Biochemist: A leucine on one of the target's helices lies beside its last strand, giving the site a greasy patch next to a stretch of backbone available for pairing. The target is a DUF5615 family PIN-like protein, and the binder is a nanobody, numbered sequentially along its chain.

Target: MRVLVDAQLPPRLAHRLKELGHDATHVFEPGLATAKDDVIWEQALVRRAALITKDRDFVTLRVAKQSGPQIIWLRLGNCDTNSLIDRITGSLDLVIAAVDRGEGVIEVIPQ

Starting nanobody: EVQLVESGGGLVQAGGSLRLSCVASGITIYYDTMAWYRQPPGNERDWVATINRYIITSADSVKGRFTVSRDNAKNTLYLQMNSLEPEDTATYYCWDENNKIWGQGTLVTVSS

The predicted pose of the binder on its target:
Amino acid sequence: MRVLVDAQLPPRLAHRLKELGHDATHVFEPGLATAKDDVIWEQALVRRAALITKDRDFVTLRVAKQSGPQIIWLRLGNCDTNSLIDRITGSLDLVIAAVDRGEGVIEVIPQ
Amino acid sequence: EVQLVESGGGLVQAGGSLRLSCVASGITIYYDTMAWYRQPPGNERDWVATINRYIITSADSVKGRFTVSRDNAKNTLYLQMNSLEPEDTATYYCWDENNKIWGQGTLVTVSS
Repeated sequence: MRVLVDAQLPPRLAHRLKELGHDATHVFEPGLATAKDDVIWEQALVRRAALITKDRDFVTLRVAKQSGPQIIWLRLGNCDTNSLIDRITGSLDLVIAAVDRGEGVIEVIPQ
Repeated sequence: EVQLVESGGGLVQAGGSLRLSCVASGITIYYDTMAWYRQPPGNERDWVATINRYIITSADSVKGRFTVSRDNAKNTLYLQMNSLEPEDTATYYCWDENNKIWGQGTLVTVSS
């Protein structure tokens, strides 16, 4: 799975996904940590990557356009980095299956 | 043993809303991957939405209009359908992926 990890998420998430064998890039790595949403959106498209984000605005845009990068939307609330990583890795097989089916928005929900 | 019983279907005008329910028995839906499918008249079953304890996904054609949810205390899966259009006319089915069990279906008819 190829993914772009949004600035609001910890770089450790991208590192963990790389350890699991995925093509994961945090937006900090290409120097986009302060980039606006439209730049992040275009980078996800150019890279053919799914965008992992907490930001509902990307979801709203994806629905309105009926096109764009696949969005992995983390609806996990305020939690520490370890808990966030554990929740995502626990759901990863299901997320990958949904990405492979071409689903436009995948919501990762709290327990 | 395992049963899924849908309800809440009916006749509604375009632009209207309906909430479908799927009451499960013999399982605890929290631990399963549950889904809604629909079968328009004369067509194949189409996937609508999926929920499990980790993720929610839905078809692009219904995203923003339909919301899947559950009430674990009532062991019930829901489908909230808003901004209904005639092409949403179908029999809606509840599906348990883990047990490979279908419900009986509930008919939704959207009139123009």

Structural biologist: That leucine is the target's L94, and the nanobody meets it with CDR2, which also runs along target residues I106 to I109. Every structure and binding outcome here is computed, with nothing measured.

Biochemist: The first candidate changes I to L at position 55 in the binder's CDR2, where the isoleucine rests against the target's L94, I106, E107 and V108. Does it attach better than before?

Structural biologist: No, it is predicted to attach less well, and it has no dependable placement on the target. Leucine is just as greasy but branches farther from the backbone, so shape may matter here.

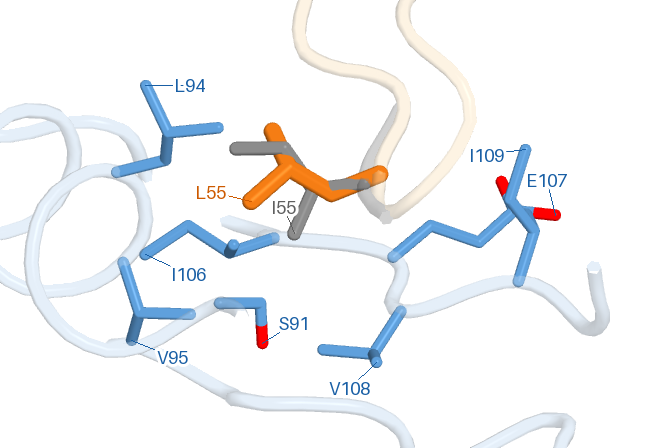
The change I to L at position 55 near target L94, I106 and V108, with the old side chain gray, the new one orange and target residues blue. The close-ups each come from a single predicted structure, whose polar contacts are dashed; the description keeps to bonds found in a majority of the models.

Biochemist: Take Y to F at position 54. The tyrosine lies against the target's R87, G90, S91 and L94, and pairs its backbone with I109. Is that worth pursuing?

Structural biologist: No, predicted binding is worse, and the binding arrangement becomes uncertain. Only the hydroxyl is removed, and since it has no evident hydrogen bond, the contacts don't explain the loss.

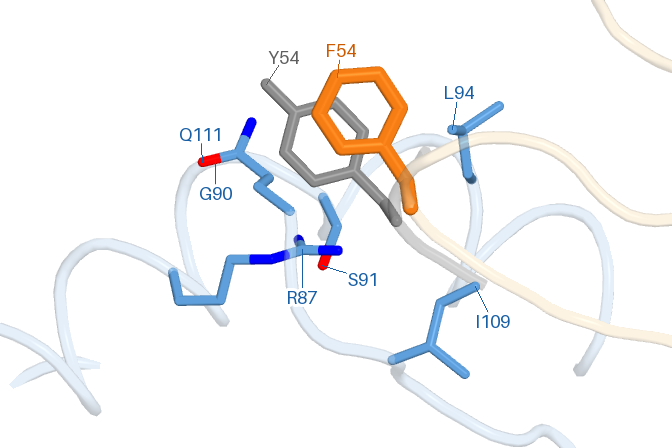
Y to F at position 54, beside target R87, G90, S91 and L94.

Biochemist: With I to M at position 55, replacing the isoleucine that meets target L94 and V108, does binding get worse or better?

Structural biologist: Worse, most likely, with no reliable fit predicted. Methionine and leucine both lack isoleucine's branch next to the backbone, a feature that suits extended strands and may hold this segment in shape.

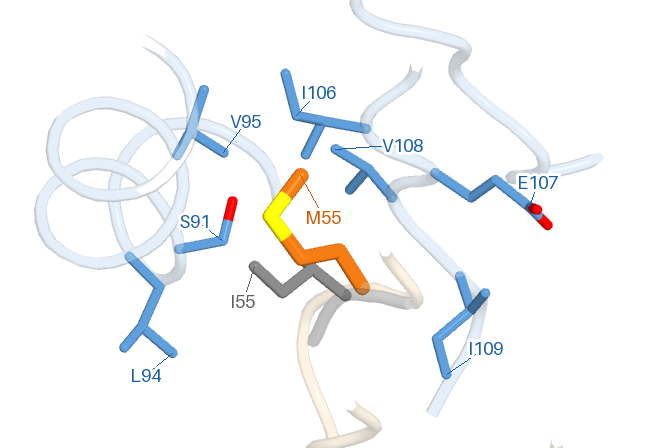
I to M at position 55, laid onto the earlier design's pose, near target L94, I106 and V108.

Biochemist: Now Y to K at position 54 together with I to L at position 55, the neighbors that both contact target L94. Does the binder attach better?

Structural biologist: No, less well in the prediction, which cannot place it with confidence. The leucine is already unfavorable alone, so I can't tell what the lysine contributes.

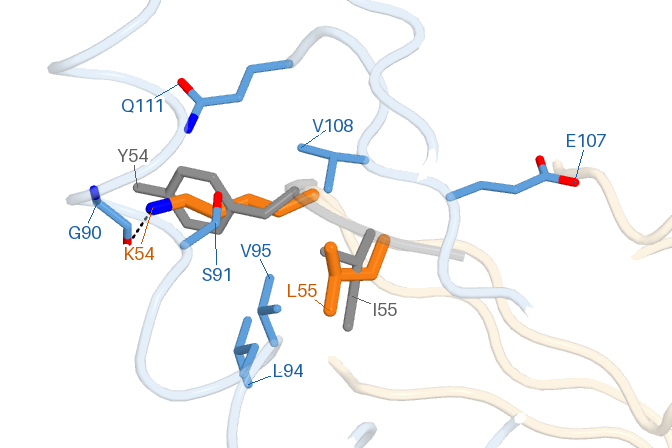
Y to K at position 54 and I to L at position 55, with target G90, S91, L94 and V108.

Biochemist: Is I to T at position 51 worth pursuing? That CDR2 isoleucine only grazes the target's I109.

Structural biologist: No, it is expected to bind worse, and its position on the target is unresolved. So faint a contact explains little, though a smaller, more polar residue might support the loop less well.

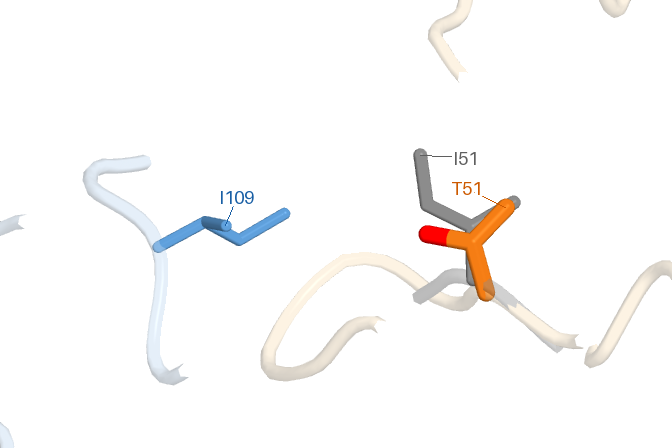
I to T at position 51, near target I109.

Biochemist: The binder's T57 hydrogen-bonds to target E103 and leans on both E103 and I106. Is T to D at position 57 worse or better?

Structural biologist: Probably worse, going by the model, which finds no convincing arrangement. Aspartate would put a negative charge between a glutamate and a hydrophobic side chain, and presumably suits neither.

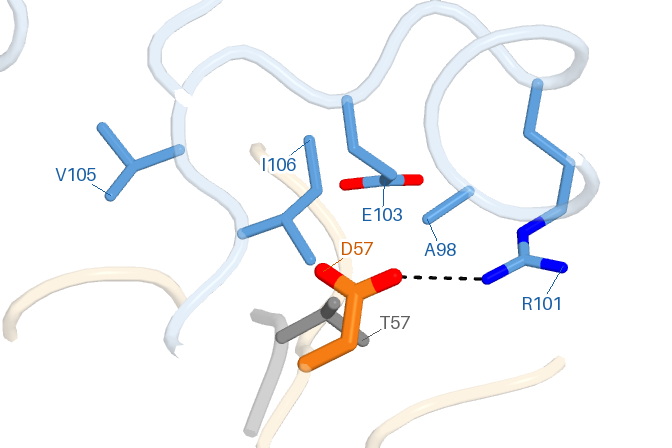
T to D at position 57, near target R101, E103 and I106.

Biochemist: The binder's N52 just brushes target L94 and I109. After N to R at position 52, is attachment any better?

Structural biologist: No, it is computed to be weaker, with no trustworthy pose. A long, charged side chain may be hard to accommodate beside those hydrophobic residues.

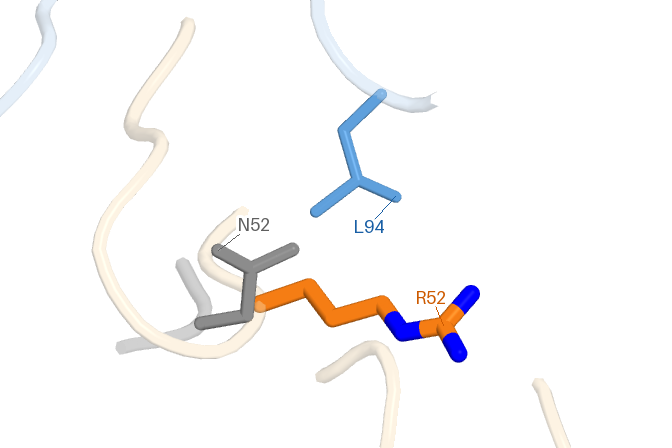
N to R at position 52, near target L94.

Biochemist: Consider Y to E at position 30 with Y to F at position 54. The CDR1 tyrosine skims target Q111, while the CDR2 one covers the helix from R87 to L94. Is the pair worth pursuing?

Structural biologist: No, predicted binding is worse and the placement doubtful. The phenylalanine does that by itself, so the glutamate's effect is unknown. The working design is still the starting sequence.

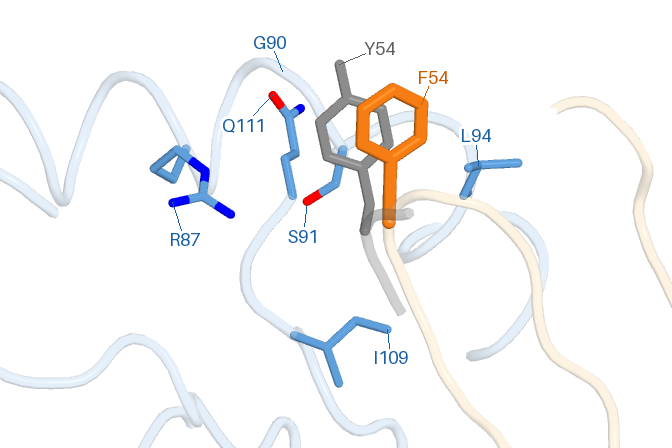
Y to F at position 54, one of this candidate's changes, beside target R87, G90, S91 and L94.

Biochemist: What about T to I at position 57, replacing the threonine that bonds to target E103 and touches I106? Worse or better?

Structural biologist: Much better, by the prediction, and this becomes the working design. Isoleucine gives up the contact with E103 and keeps the one with I106. Given the aspartate result, I infer that this spot values a hydrophobic side chain above a hydrogen bond.

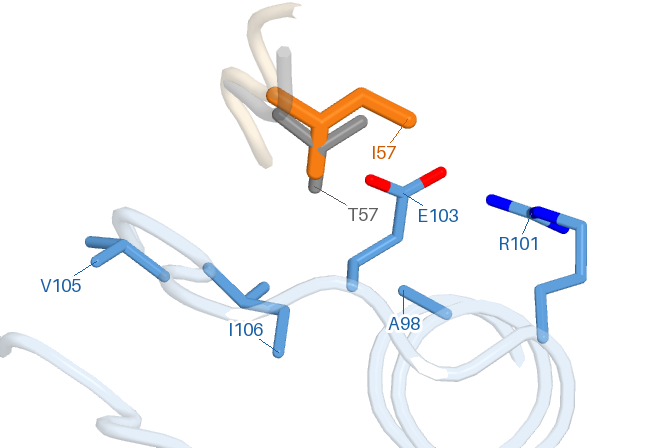
T to I at position 57, near target A98, E103 and I106.

Biochemist: On that background comes N to Y at position 52, where the asparagine has only glancing contact with target L94 and I109. Does it attach better?

Structural biologist: No, it is predicted to attach far less well, and no clear binding mode emerges. Arginine and tyrosine differ in chemistry but are both large, which suggests little room here.

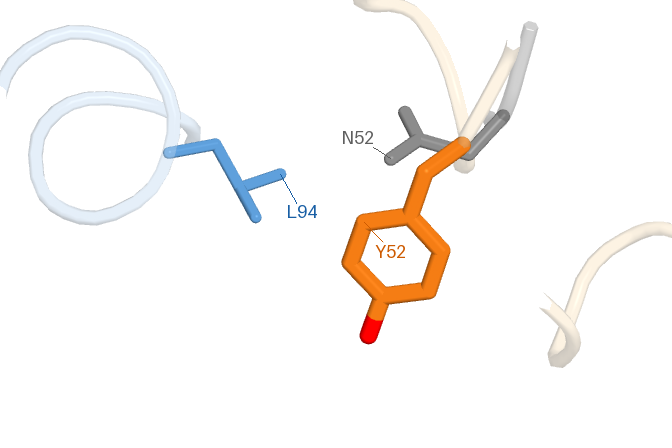
N to Y at position 52, near target L94.

Biochemist: The binder's R53 hydrogen-bonds to target R87 through its backbone. Is R to K at position 53 worth pursuing?

Structural biologist: Not for binding, which is predicted to be about the same, so arginine stays. Lysine makes the same bond, as one would expect when the main chain supplies it.

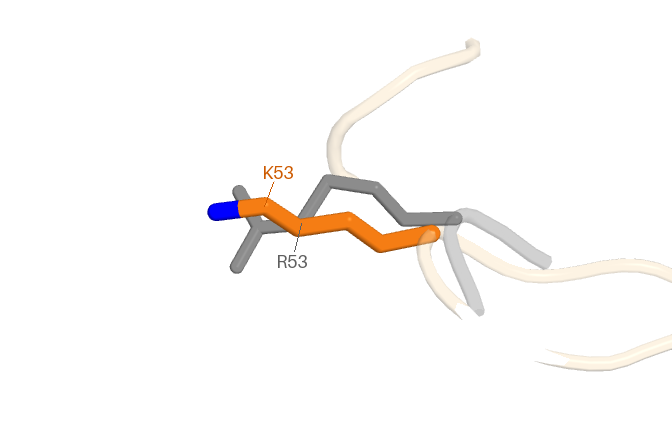
R to K at position 53, with no target residue close enough to be drawn.

Biochemist: Then Y to Q at position 54. The tyrosine now lies over target R87, G90 and S91, still paired with the backbone of I109. Worse or better?

Structural biologist: Far worse, most likely, and the model offers no secure placement. Flexible, polar glutamine may cover that helix poorly, although the phenylalanine result shows that a ring alone is insufficient.

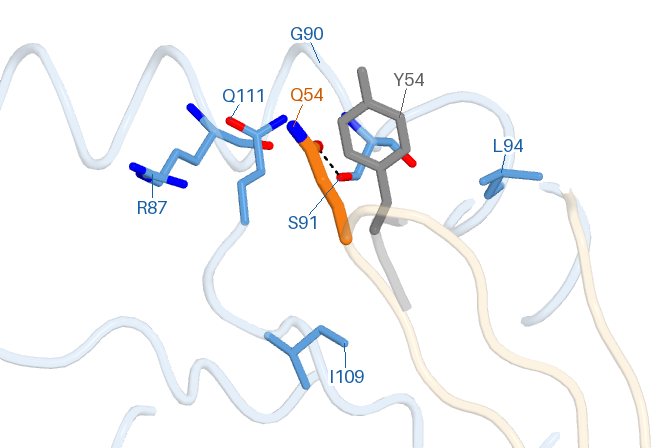
Y to Q at position 54, beside target R87, G90 and S91.

Biochemist: The binder's I56 pairs its backbone with target E107 and sits against E107 and I109. After I to T at position 56, does it attach better?

Structural biologist: Yes, it is predicted to attach better, and the change joins the working design. The binder shifts, so that T56 pairs with I109, while Y54 leaves I109 and S91 and pairs with Q111. The binder's R53 loses its bond to R87, but its T33 reaches L94, its Y37 hydrogen-bonds to R101, and its W47 contacts R101 too. Threonine keeps the branching that suits a strand, and the gain may come from this whole new alignment.

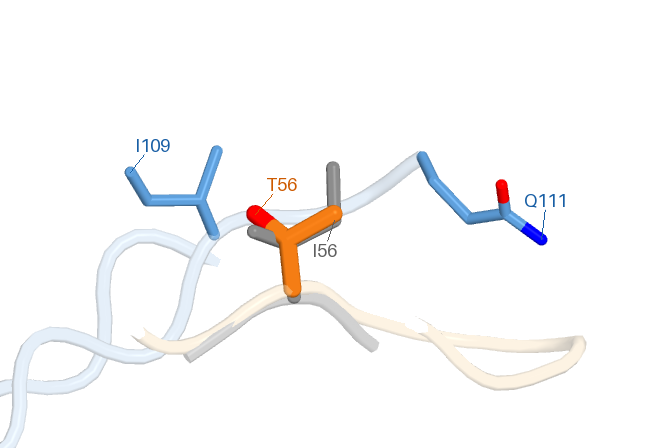
I to T at position 56, with the old binder laid onto the new pose, near target I109 and Q111.

Biochemist: In this pose the binder's Y54 touches target R87 and G90, besides pairing with Q111. Is Y to L at position 54 worth pursuing?

Structural biologist: Not by itself, as modelled binding is worse. Leucine keeps those contacts and adds a backbone hydrogen bond to R87, but the binder's N52 and R53 lose their backbone bonds to Q111. That may be part of the cost.

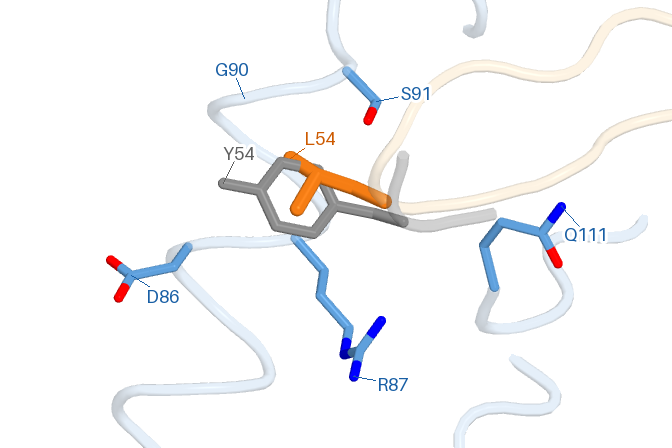
Y to L at position 54, beside target R87, G90 and Q111.

Biochemist: The binder's S58, at the end of CDR2, hardly reaches target V105 and E107. Does S to F at position 58 make binding worse or better?

Structural biologist: Much worse, according to the prediction. F58 pairs its backbone with E107 and lies on I109, but the binder's N52 and R53 let go of Q111, and its K63 loses a hydrogen bond to the backbone of V105. Perhaps fitting the ring in disturbs the surrounding residues.

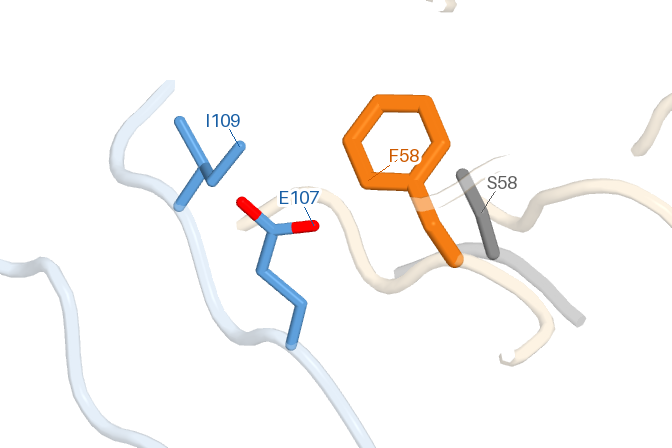
S to F at position 58, beside target E107 and I109.

Biochemist: Suppose I to V at position 55 accompanies S to F at position 58. The isoleucine now contacts target S91 and V108, and the serine is just within reach of V105 and E107. Does that attach better than the working design?

Structural biologist: No, predicted attachment is weaker, though the drop is smaller than with phenylalanine alone. V55 touches V108 and I109, F58 touches I109, and T56 gains a hydrogen bond to Q111. The same bonds from N52, R53 and K63 are lost, so the compensation looks partial.

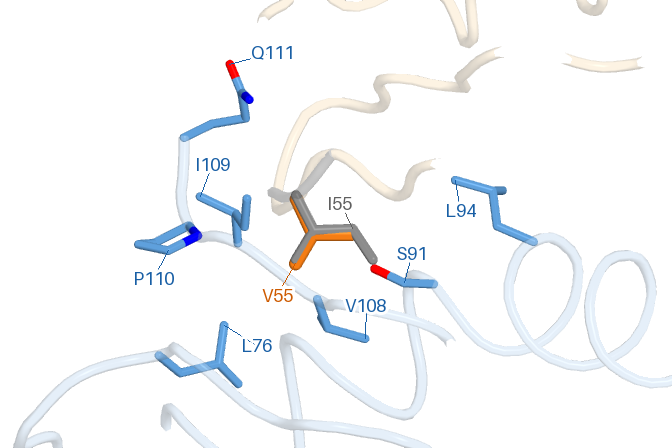
I to V at position 55, one of this candidate's changes, near target S91, V108 and I109.

Biochemist: And is I to V at position 55 worth pursuing alone, trimming the side chain that meets target S91 and V108?

Structural biologist: Not for binding, which is computed to be essentially unchanged, so isoleucine stays. Valine keeps V108 and drops S91. That fits a preference for branching next to the backbone, although leucine and methionine belong to the earlier pose.

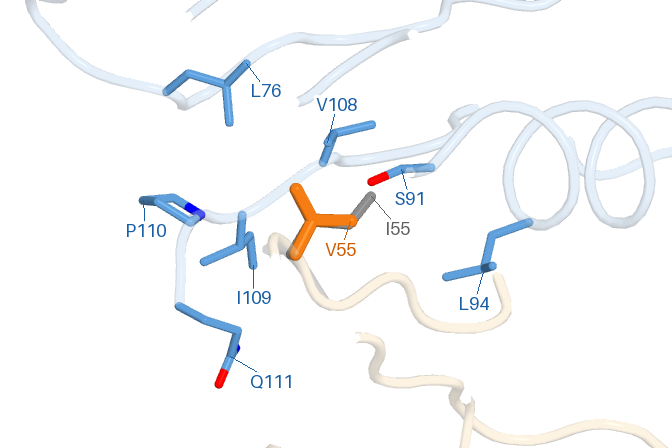
I to V at position 55, near target S91, L94 and V108.

Biochemist: Now Y to L at position 54 with S to F at position 58. The tyrosine touches target R87 and G90 and pairs with Q111, while the serine grazes V105 and E107. Worse or better?

Structural biologist: Far better in the prediction, and both changes enter the working design, although each is unfavorable alone. L54 keeps the tyrosine's contacts and adds a backbone bond to R87. F58 pairs with E107 and lies against both E107 and I109. The binder's I55 gains R87 and L94, and T56 bonds to Q111, while T33 leaves L94 and N52 and R53 again lose Q111.

Those Q111 bonds therefore cannot be essential. K63 no longer loses its bond to V105, and I suspect the smaller residue at one end lets the strand settle with the ring at the other. The contacts only partly explain so large a reversal.

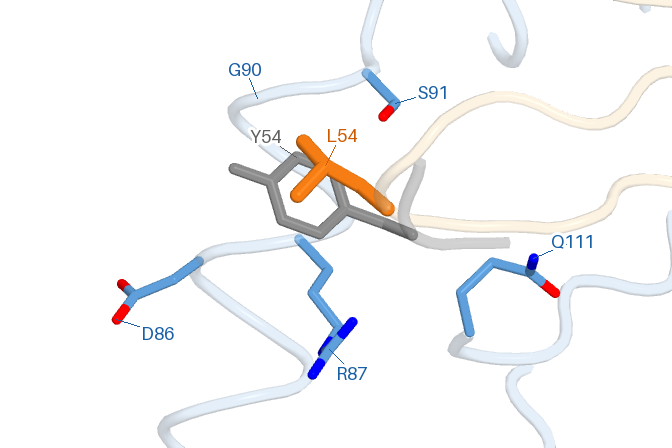
Y to L at position 54, one of this candidate's changes, beside target R87, G90 and Q111.

Biochemist: Which design is best overall?

Structural biologist: That one, carrying L54, T56, I57 and F58. It is predicted to bind far better than the start, with a confidently modelled interface.

Final nanobody: EVQLVESGGGLVQAGGSLRLSCVASGITIYYDTMAWYRQPPGNERDWVATINRLITIFADSVKGRFTVSRDNAKNTLYLQMNSLEPEDTATYYCWDENNKIWGQGTLVTVSS

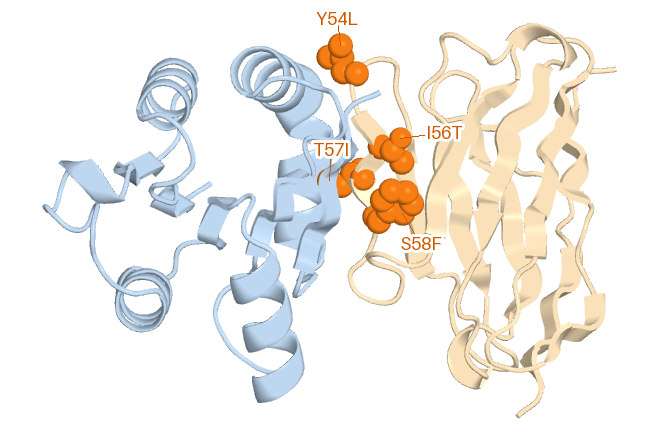
The whole final complex, with the target pale blue, the binder pale orange and side chains that differ from the start as orange spheres.

Biochemist: So what does this target want from a binder?

Structural biologist: The predictions favor a CDR2 that lies along the target's last strand, with binder positions 54, 56 and 58 pairing backbone to backbone with Q111, I109 and E107. Between them, positions 55 and 57 want branched hydrophobic side chains. I55 meets the target's R87, S91, L94 and V108, and I57 meets its L94, V95, I106 and V108.

Threonine suits position 56, where it also bonds to Q111, and a small polar residue suits 52, where asparagine bonds to S91. The framework extends the interface, with the binder's W47 against A98, R101 and E103, and its D60 and K63 around V105.

The predictions argue against bulk at 52, negative charge at 57 and threonine at 51. In the earlier pose they also disfavor leucine or methionine at 55, and phenylalanine or glutamine at 54. They favor leucine at 54 and phenylalanine at 58 as a pair, so avoid introducing either alone.